# Designing a minibinder against a GrpB family protein

A lone methionine stands among alanines on one helical face of this GrpB family protein from Actinomycetota, marking a nonpolar patch bordered by arginines. That face is the site for a 79-residue helical minibinder. All the structures and binding effects here are computed predictions, with no laboratory measurement behind them.

Target sequence: MEAAAPITLVDVRELAPLAQEVIASFERDLGSALANVEVHHIGATSLPFGLTKGDVDVNVRVDESRFPAVVETLDERLAAAQPDNWTATFASFSADAYALPLGVQVTVIGSPDDFLLALRDHMRADASLLRRYDNIKVAAASGGSDAYWMAKDALLRQVLSTMRRGHRG

Starting binder: MSKEILKLIVKFADEMFDILEEIKEAEEKGEVNKEAVEKMRELLKKMKKKLSPSQYEIFLSFFDPEDVNIIEAVEKASQ

This is the structural model for those sequences.
Amino acid sequence: MEAAAPITLVDVRELAPLAQEVIASFERDLGSALANVEVHHIGATSLPFGLTKGDVDVNVRVDESRFPAVVETLDERLAAAQPDNWTATFASFSADAYALPLGVQVTVIGSPDDFLLALRDHMRADASLLRRYDNIKVAAASGGSDAYWMAKDALLRQVLSTMRRGHRG
Amino acid sequence: MSKEILKLIVKFADEMFDILEEIKEAEEKGEVNKEAVEKMRELLKKMKKKLSPSQYEIFLSFFDPEDVNIIEAVEKASQ
């Protein structure tokens, strides 16, 4: 195929029960190995409405002292995702064995990387933003995976900059 | 819409985002950044030549209402 394959989008509300099952299964898998870590539903399936590729994302938040051990445990069980992007306060993983593809983002509490919950909560509170996000996803879906990622990233960078600018002022 | 047009829209959005930041930084000081406003005018002119009205609406979807108000004010002042 000369052009990139189009992205198929589904309504997040249709995935909600399955997303909950994935998160519960992930928590059970790690419960004996990783006591007292915060696991939070993030990403498109954590929003009240909108479109998604069908991935489920979670943020595992940990104290700085625990970060190396948590990353090591997850690295033994899940696939490292984009390891070139990892820092002393961020790591990410993926898993295909759950009912939906799972993305895991591990962040140190209080670090510069500790913004995923605030982003989620900001987006949950702004229906206009969610509709704009969907409009961009629909427009980008026919352009293939790279174009889809570029468009989403551009919107999210603007949202994050707006949130950070408010804190500066 | 084609991959090429979408990439162009994203490129324009990134450029506009940077220009908006320059304008807002000056506004925080009570100033007008004339260079940034002129850059916005030039970018809007280029977009008019390259994007259809529906594609321009997709471009606008990248910005919150406050930013869209700024863009539209510059656009109207250029007419």
């Amino acid at each position: 195929m000369e052009a990139a394959a189009p992205i198929t989008l589904v309504d997040v509300r249709e995935l909600a029960p399955l997303a909950q099952e994935v998160i519960a299964s992930f928590e059970r898998d790690l419960g004996s190995a990783l006591a007292n870590v915060e696991v939070h539903h993030i990403g498109a399936t954590s929003l009240p409405f909108g479109l998604t590729k069908g991935d489920v994302d979670v943020n595992v938040r940990v104290d700085e002292s625990r970060f190396p051990a948590v990353v090591e445990t997850l690295d033994e069980r899940l696939a490292a995702a984009q390891p070139d992007n990892w820092t002393a306060t961020f790591a990410s993983f993926s898993a295909d064995a759950y009912a939906l593809p799972l993305g895991v983002q591990v962040t140190v509490i209080g670090s510069p990387d500790d913004f995923l919950l605030a982003l989620r909560d900001h987006m949950r509170a702004d229906a206009s933003l969610l509709r704009r996000y969907d409009n961009i996803k629909v427009a980008a879906a026919s352009g293939g995976s790279d174009a889809y990622w570029m468009a989403k990233d551009a919107l999210l960078r603007q949202v994050l900059s707006t949130m950070r600018r408010g804190h500066r002022g | 819409m084609s991959k090429e047009i979408l990439k162009l829209i994203v490129k324009f959005a990134d450029e506009m985002f940077d220009i908006l930041e320059e304008i807002k930084e000056a506004e925080e000081k009570g100033e007008v950044n004339k260079e940034a406003v002129e850059k916005m005018r030039e970018l809007l002119k280029k977009m008019k030549k390259k994007l259809s009205p529906s594609q321009y609406e997709i471009f606008l979807s990248f910005f919150d209402p406050e930013d869209v108000n700024i863009i539209e004010a510059v656009e109207k002042a250029s007419q």

In the starting model, the binder's first helix lays L6, K7 and V10 across the patch around target M150, while D14 and E21 form salt bridges with target R157 and R165. From the third helix, F62 settles among target I136, A151, A154 and L155. Each design is built on the best one so far, the baseline, and compared with it. In the discussion, residues numbered above 79 are the target's and the rest are the binder's.

## K3E and A77E

The K3E/A77E variant's predicted affinity for the target decreases. K3, at the start of helix 1, only grazes G143 and A147, and A77 in helix 4 makes no lasting contact. The variant has no reliable placement on the target. Such thin contacts explain little, though a glutamate at position 3 might be repelled by nearby D146.

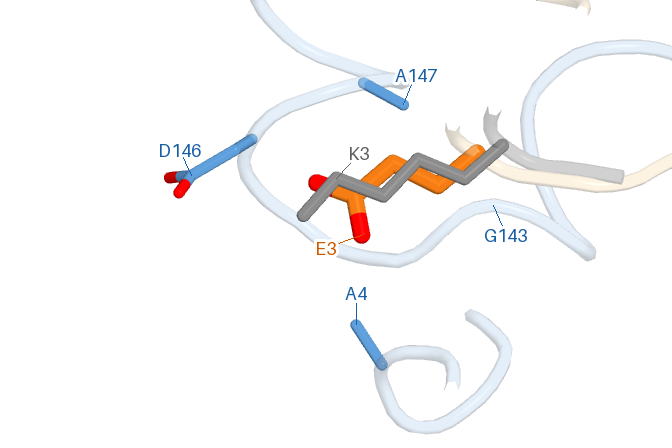
K3E near target G143, D146 and A147, with the old side chain gray, the new one orange and target residues blue. These views use one predicted model apiece and draw its polar contacts as dashes; some don't hold up in repeat predictions, and the text doesn't count them.

## E21R and F63G

Checked in silico, E21R with F63G looks like a downgrade, and the binding mode becomes uncertain. Arginine puts a positive charge where E21 paired with R165. Loop residue F63 bonds to R132 through its backbone, which glycine could still do, although its flexibility may loosen the loop. Either substitution could be responsible.

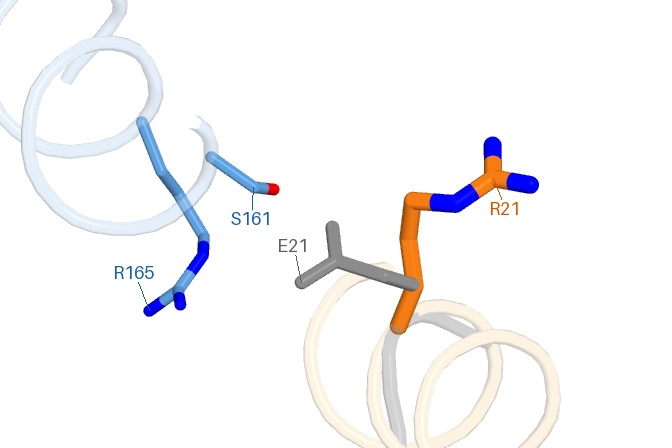
E21R, overlaid on the baseline pose, beside target S161 and R165.

## V10F, I58W and F62L

With V10F, I58W and F62L, the binder is predicted to underperform the baseline. V10 lies against M150 and A151, and I58 against A139, so large aromatic rings may crowd both spots. Leucine, meanwhile, offers less surface to the nonpolar cluster around F62. No dependable complex emerges to separate these effects.

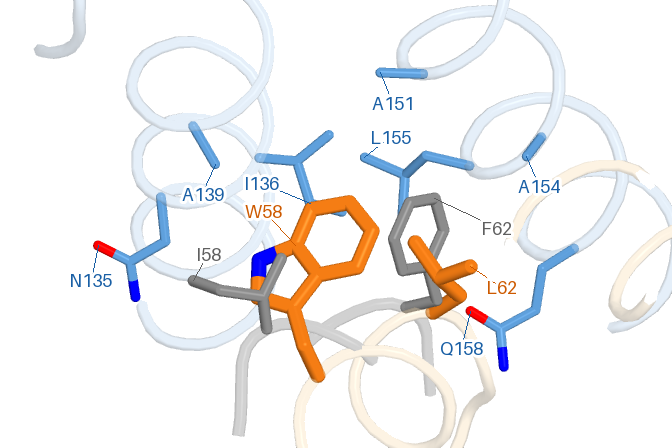
F62L and I58W with target I136, A139, A151, A154 and L155.

## F17V and I58N

Predicted affinity falls with F17V and I58N. F17, midway along helix 1, covers Q158 and S161, which valine may be too short to reach. Asparagine brings a polar amide to the methyl group of A139. Both could weaken the packing, but the new pose is too uncertain to tell.

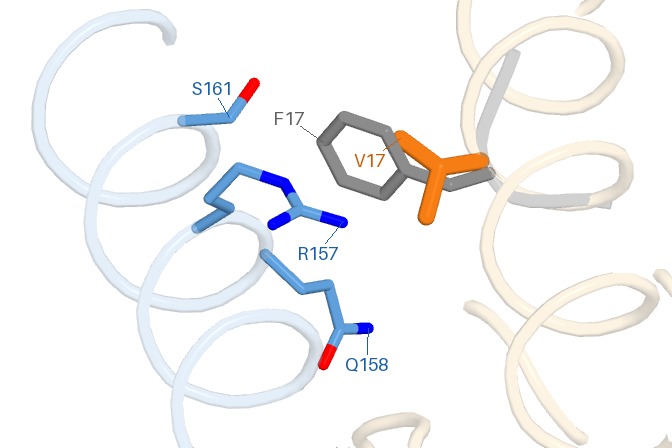
F17V, superimposed on the baseline pose, near target R157, Q158 and S161.

## E21K, D64T and P65V

In silico, E21K, D64T and P65V together look like a step down, with no settled pose. D64 only brushes R132 and T162, and P65, at the start of helix 4, has no persistent target contact. Replacing the E21 salt bridge with a positive charge facing R165 is again the natural suspect, though losing the proline could also alter the backbone.

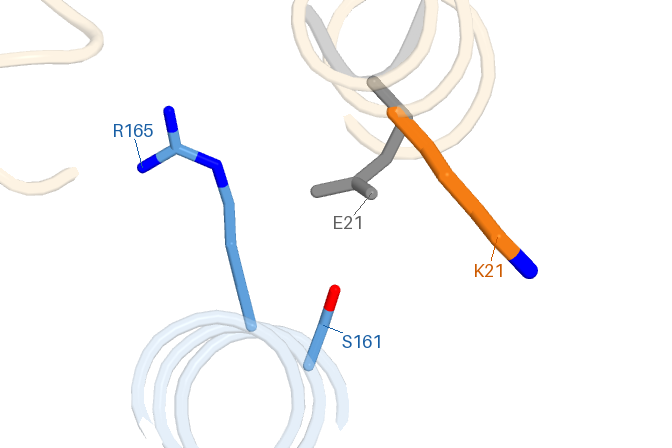
E21K beside target S161 and R165.

## K3E and F63M

The K3E/F63M binder falls short of the baseline in the prediction and cannot be placed with confidence. K3 had only a glancing contact, and methionine retains the backbone that F63 uses to bond to R132. The contacts do not explain the loss, although both designs carrying K3E have now dropped.

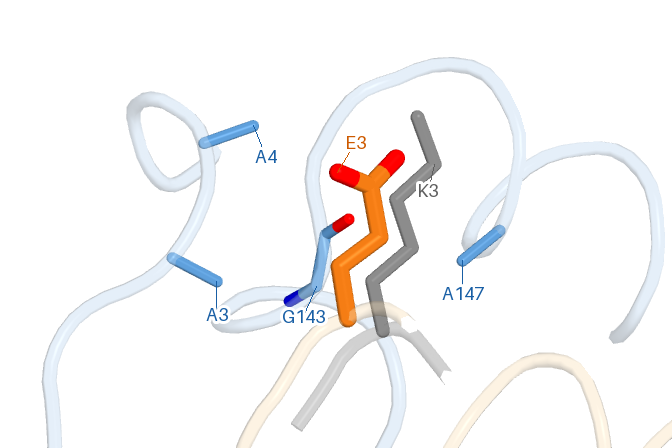
K3E near target G143 and A147.

## D14E, I58E and F62Y

Modelled affinity decreases with D14E, I58E and F62Y. D14E preserves the charge that pairs with R157. The other two bring a carboxylate to A139 and a hydroxyl to the nonpolar surroundings of F62. Burying polar groups without partners is costly, which may be why no convincing pose appears.

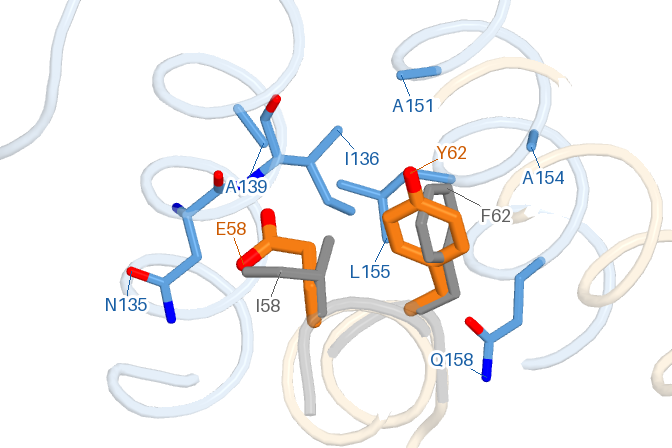
F62Y and I58E with target I136, A139, A151, A154 and L155.

## D14E and I58T

Computationally, D14E with I58T looks like a wash. The longer E14 still forms the salt bridge with R157, while T58 keeps only a light touch on A139. Both seem tolerable, which points toward I58E or F62Y as the trouble in the previous design. Neither substitution is carried forward.

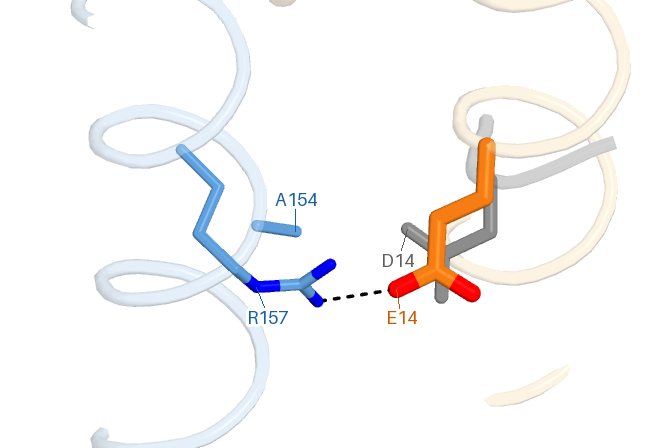
D14E beside target A154 and R157.

## F62L and F63Q

Assessed with F62L and F63Q, the binder is predicted to trail the baseline. Leucine probably fills the space among I136, A151, A154 and L155 less well than phenylalanine, and glutamine removes the neighbouring ring as well. Without a trustworthy pose, the fate of the backbone bond to R132 is unknown.

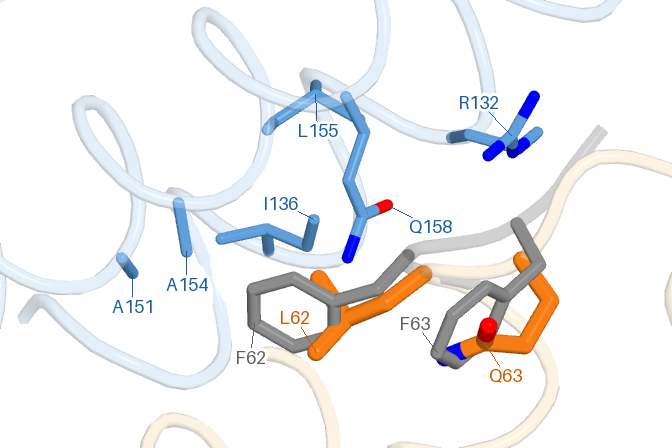
F62L and F63Q with target R132, I136, A151, A154 and L155.

## D14P and I58E

The D14P/I58E variant's computed affinity goes down, and its position on the target is unresolved. Proline cannot pair with R157 and, lacking a backbone amide hydrogen, is likely to disrupt helix 1. Glutamate again puts a charge against A139. Each is a plausible cause.

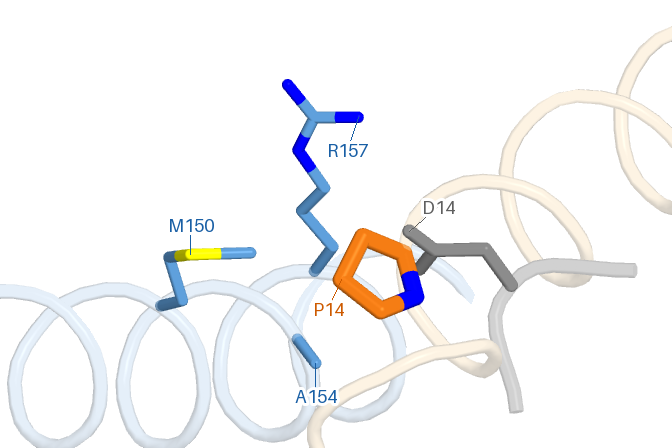
D14P near target M150, A154 and R157.

## K24Y and S61Q

Checked in silico, K24Y with S61Q looks like a large upgrade. K24 held a positive charge close to R165; tyrosine removes that likely repulsion and rests against H167. S61, in helix 3, touched I136 and bonded to R132 through its backbone. Glutamine keeps both interactions, lies along R132 and N135, and adds a hydrogen bond to N135.

Both edges of the interface appear to benefit, though the credit cannot be divided. This design becomes the baseline.

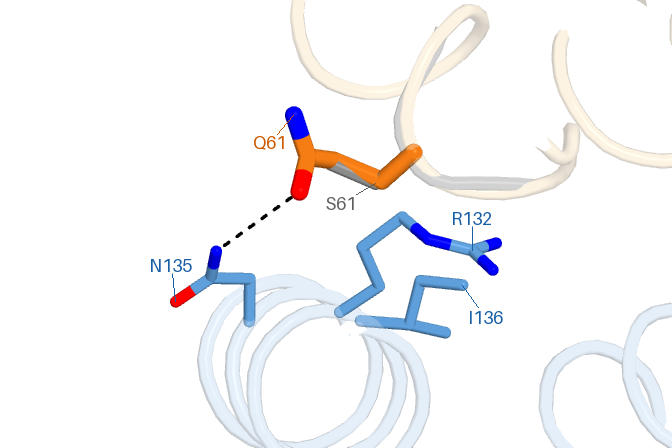
S61Q with target R132, N135 and I136.

## K3D, V10L and D14A

With K3D, V10L and D14A, the binder is predicted to perform far below the new baseline. In that baseline, K3 leans on A147, V10 fits against M150 and A154, and D14 pairs with R157. The variant puts an acid near D146, enlarges a close-fitting side chain and gives up the salt bridge. Any of these might account for the absence of a credible pose.

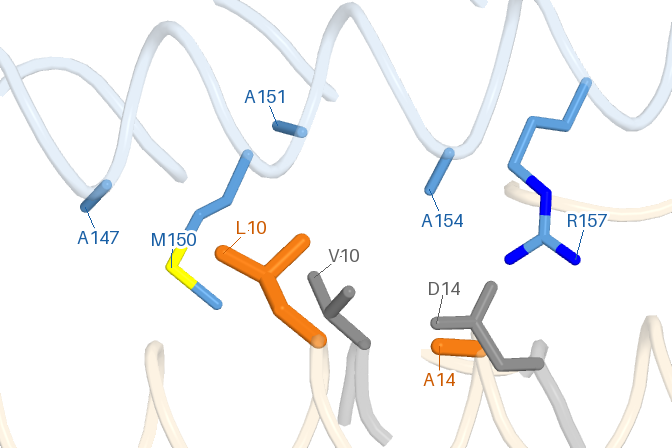
V10L and D14A with target M150, A151, A154 and R157.

## L6A, V10A and I58V

Predicted affinity drops sharply with L6A, V10A and I58V, and no clear binding mode remains. All three trim nonpolar side chains: L6 against A140, A147 and A151, V10 against M150 and A154, and I58 against A139. A target surface rich in alanine has little bulk of its own to fill the resulting gaps.

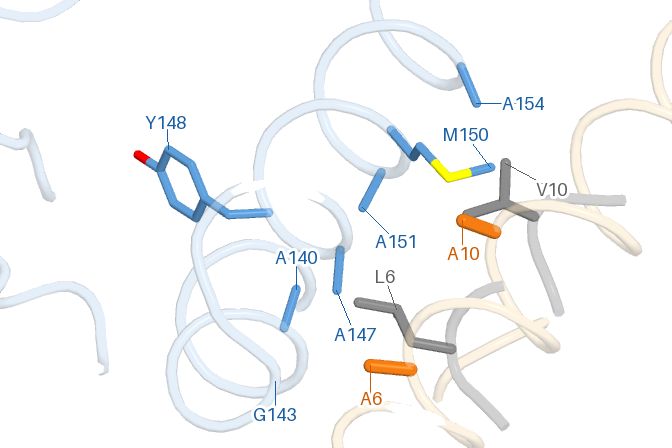
L6A and V10A with target A140, A147, M150, A151 and A154.

## E21K and F62Q

In silico, E21K with F62Q looks like a major downgrade. Lysine reverses the charge that paired with R165, and glutamine puts a polar group among I136, A151, A154 and L155. The complex is no longer well defined, as in every other design that makes position 21 basic or replaces F62.

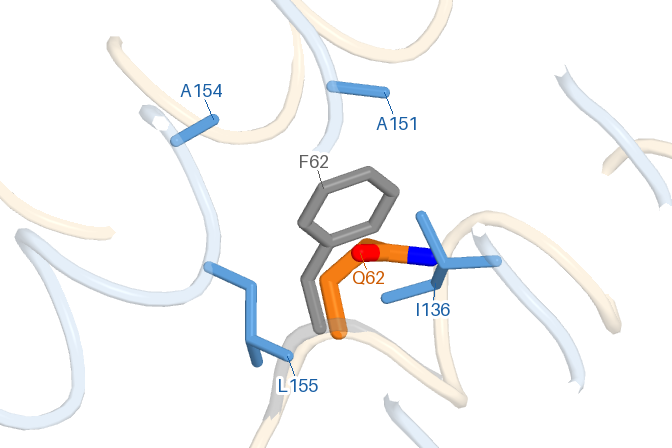
F62Q, overlaid on the baseline pose, among target I136, A151, A154 and L155.

## K3S, L6M and I58V

The binder with K3S, L6M and I58V is predicted to outperform the baseline. The small S3 sits against G143, where K3 leaned on A147. Flexible M6 keeps the leucine's contacts with A140, A147 and A151 and also reaches A139, which V58 continues to touch. The binder's M1 gains backbone-to-backbone hydrogen bonds with A139 and G143, suggesting a closer fit at the N-terminus.

All three substitutions are carried forward. Since I58V is acceptable here, the alanines look the likelier culprits in the L6A/V10A/I58V design.

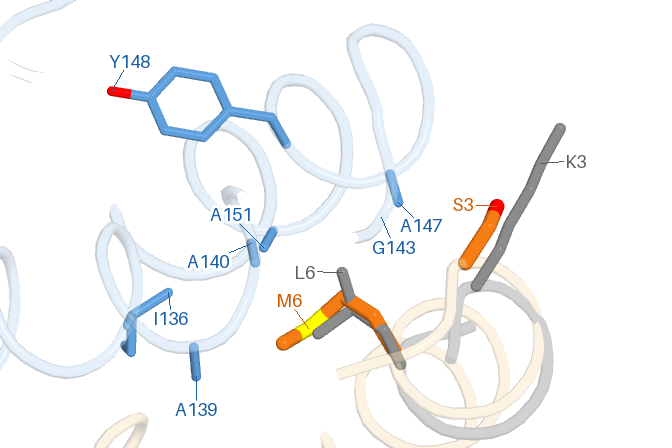
L6M and K3S with target A139, A140, G143, A147 and A151.

## F17I and D64P

The F17I/D64P variant's predicted affinity increases. I17 lies against R157 and Q158, whereas the phenylalanine covered Q158 and S161. P64 rests on Q158 in place of the aspartate's faint contacts with R132 and T162, and may stiffen the loop. F63 now meets Q158 too, D67 hydrogen-bonds to it, and S3 bonds to the backbone of G143.

The price is the E21 salt bridge with R165 and the packing of Q61 against R132, but the gains around Q158 seem to outweigh it. Both substitutions enter the baseline.

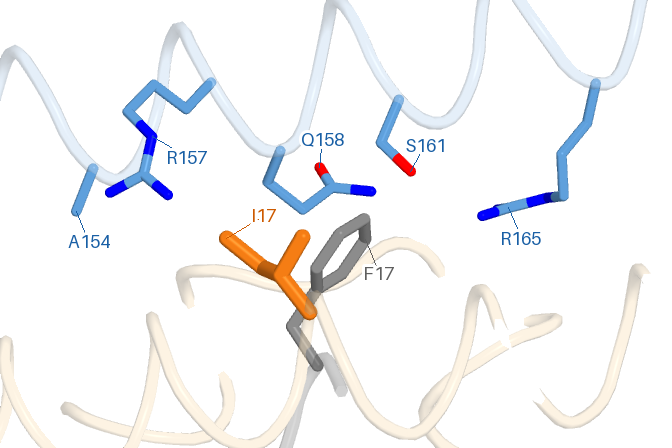
F17I with target R157, Q158 and S161.

## Q61W and P64N

Computationally, Q61W with P64N looks like a steep step down, leaving no reliable pose. Tryptophan is probably too bulky to reproduce the glutamine's fit against N135 and I136 or its hydrogen bond to N135. Asparagine gives up the proline's rigidity and the ring that lay against Q158.

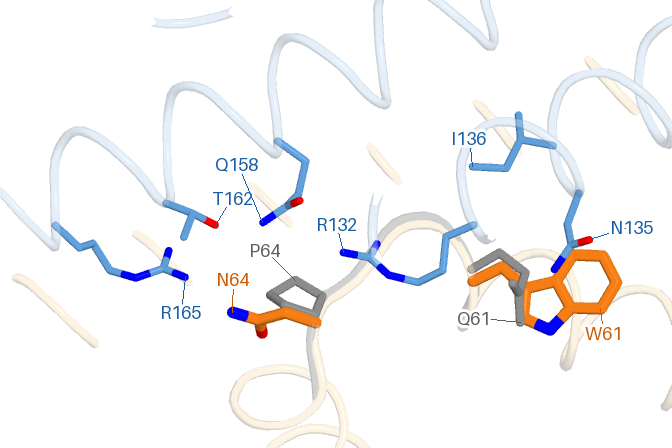
Q61W and P64N, superimposed on the baseline pose, with target R132, N135, I136 and Q158.

## E28M and E66N

Assessed with E28M and E66N, the binder is predicted to fall far behind the baseline, with an uncertain placement. E28 in helix 1 lies against R168, while E66 in helix 4 has no steady partner. The contacts hardly explain so large a loss, though removing two acids may suit this arginine-rich edge poorly.

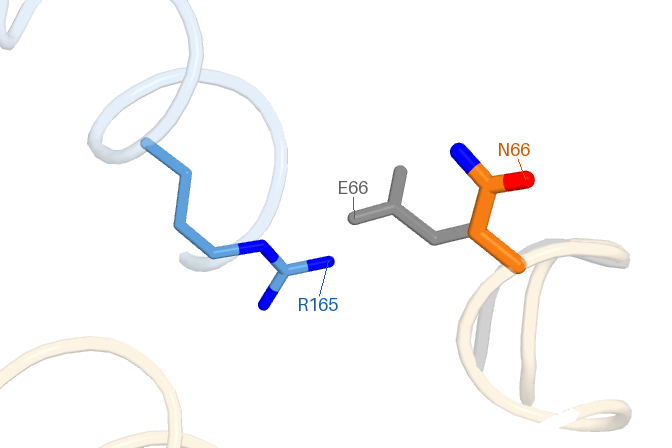
E66N, overlaid on the baseline pose, near target R165.

## The final design

The best design is the F17I/D64P variant, which also carries K3S, L6M, K24Y, I58V and S61Q. It is predicted to bind far better than the starting binder, through a confidently modelled interface.

Final binder: MSSEIMKLIVKFADEMIDILEEIYEAEEKGEVNKEAVEKMRELLKKMKKKLSPSQYEVFLQFFPPEDVNIIEAVEKASQ

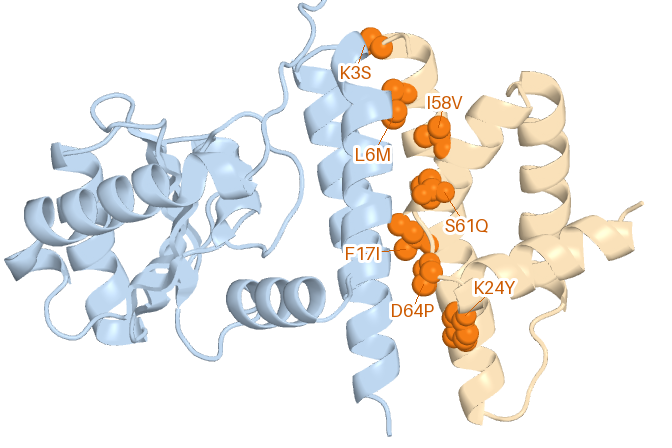
The final complex, with the target pale blue, the binder pale orange and the side chains that differ from the start as orange spheres.

## What this target wants from a binder

Because every design combines substitutions, preferences at single positions are inferences. Over the alanine-rich patch, the predictions favor closely fitted nonpolar side chains: methionine at 6, valine at 10 against M150, a modest branched residue at 58, and phenylalanine at 62 among I136, A151, A154 and L155. A serine at 3 accompanies a snug fit of the N-terminus against A139 and G143.

Around Q158, they favor isoleucine at 17, phenylalanine at 63 and proline at 64, supported by a hydrogen bond from D67. Glutamine at 61 suits N135, and the backbones of 61 and 63 hold R132. The arginine-rich edge favors acids and an uncharged ring. In the final model, D14 pairs with R157, E21 with R164 and D67 with R165, while Y24 rests against R165 and E28 against R168.

The predictions argue against positive charge at 21 or 24, an acid at 3, and loss of the acid at 14. They also disfavor alanines at 6 and 10, added bulk at 10 or 58, a charge at 58, tryptophan at 61, and every replacement tried for F62 or F63.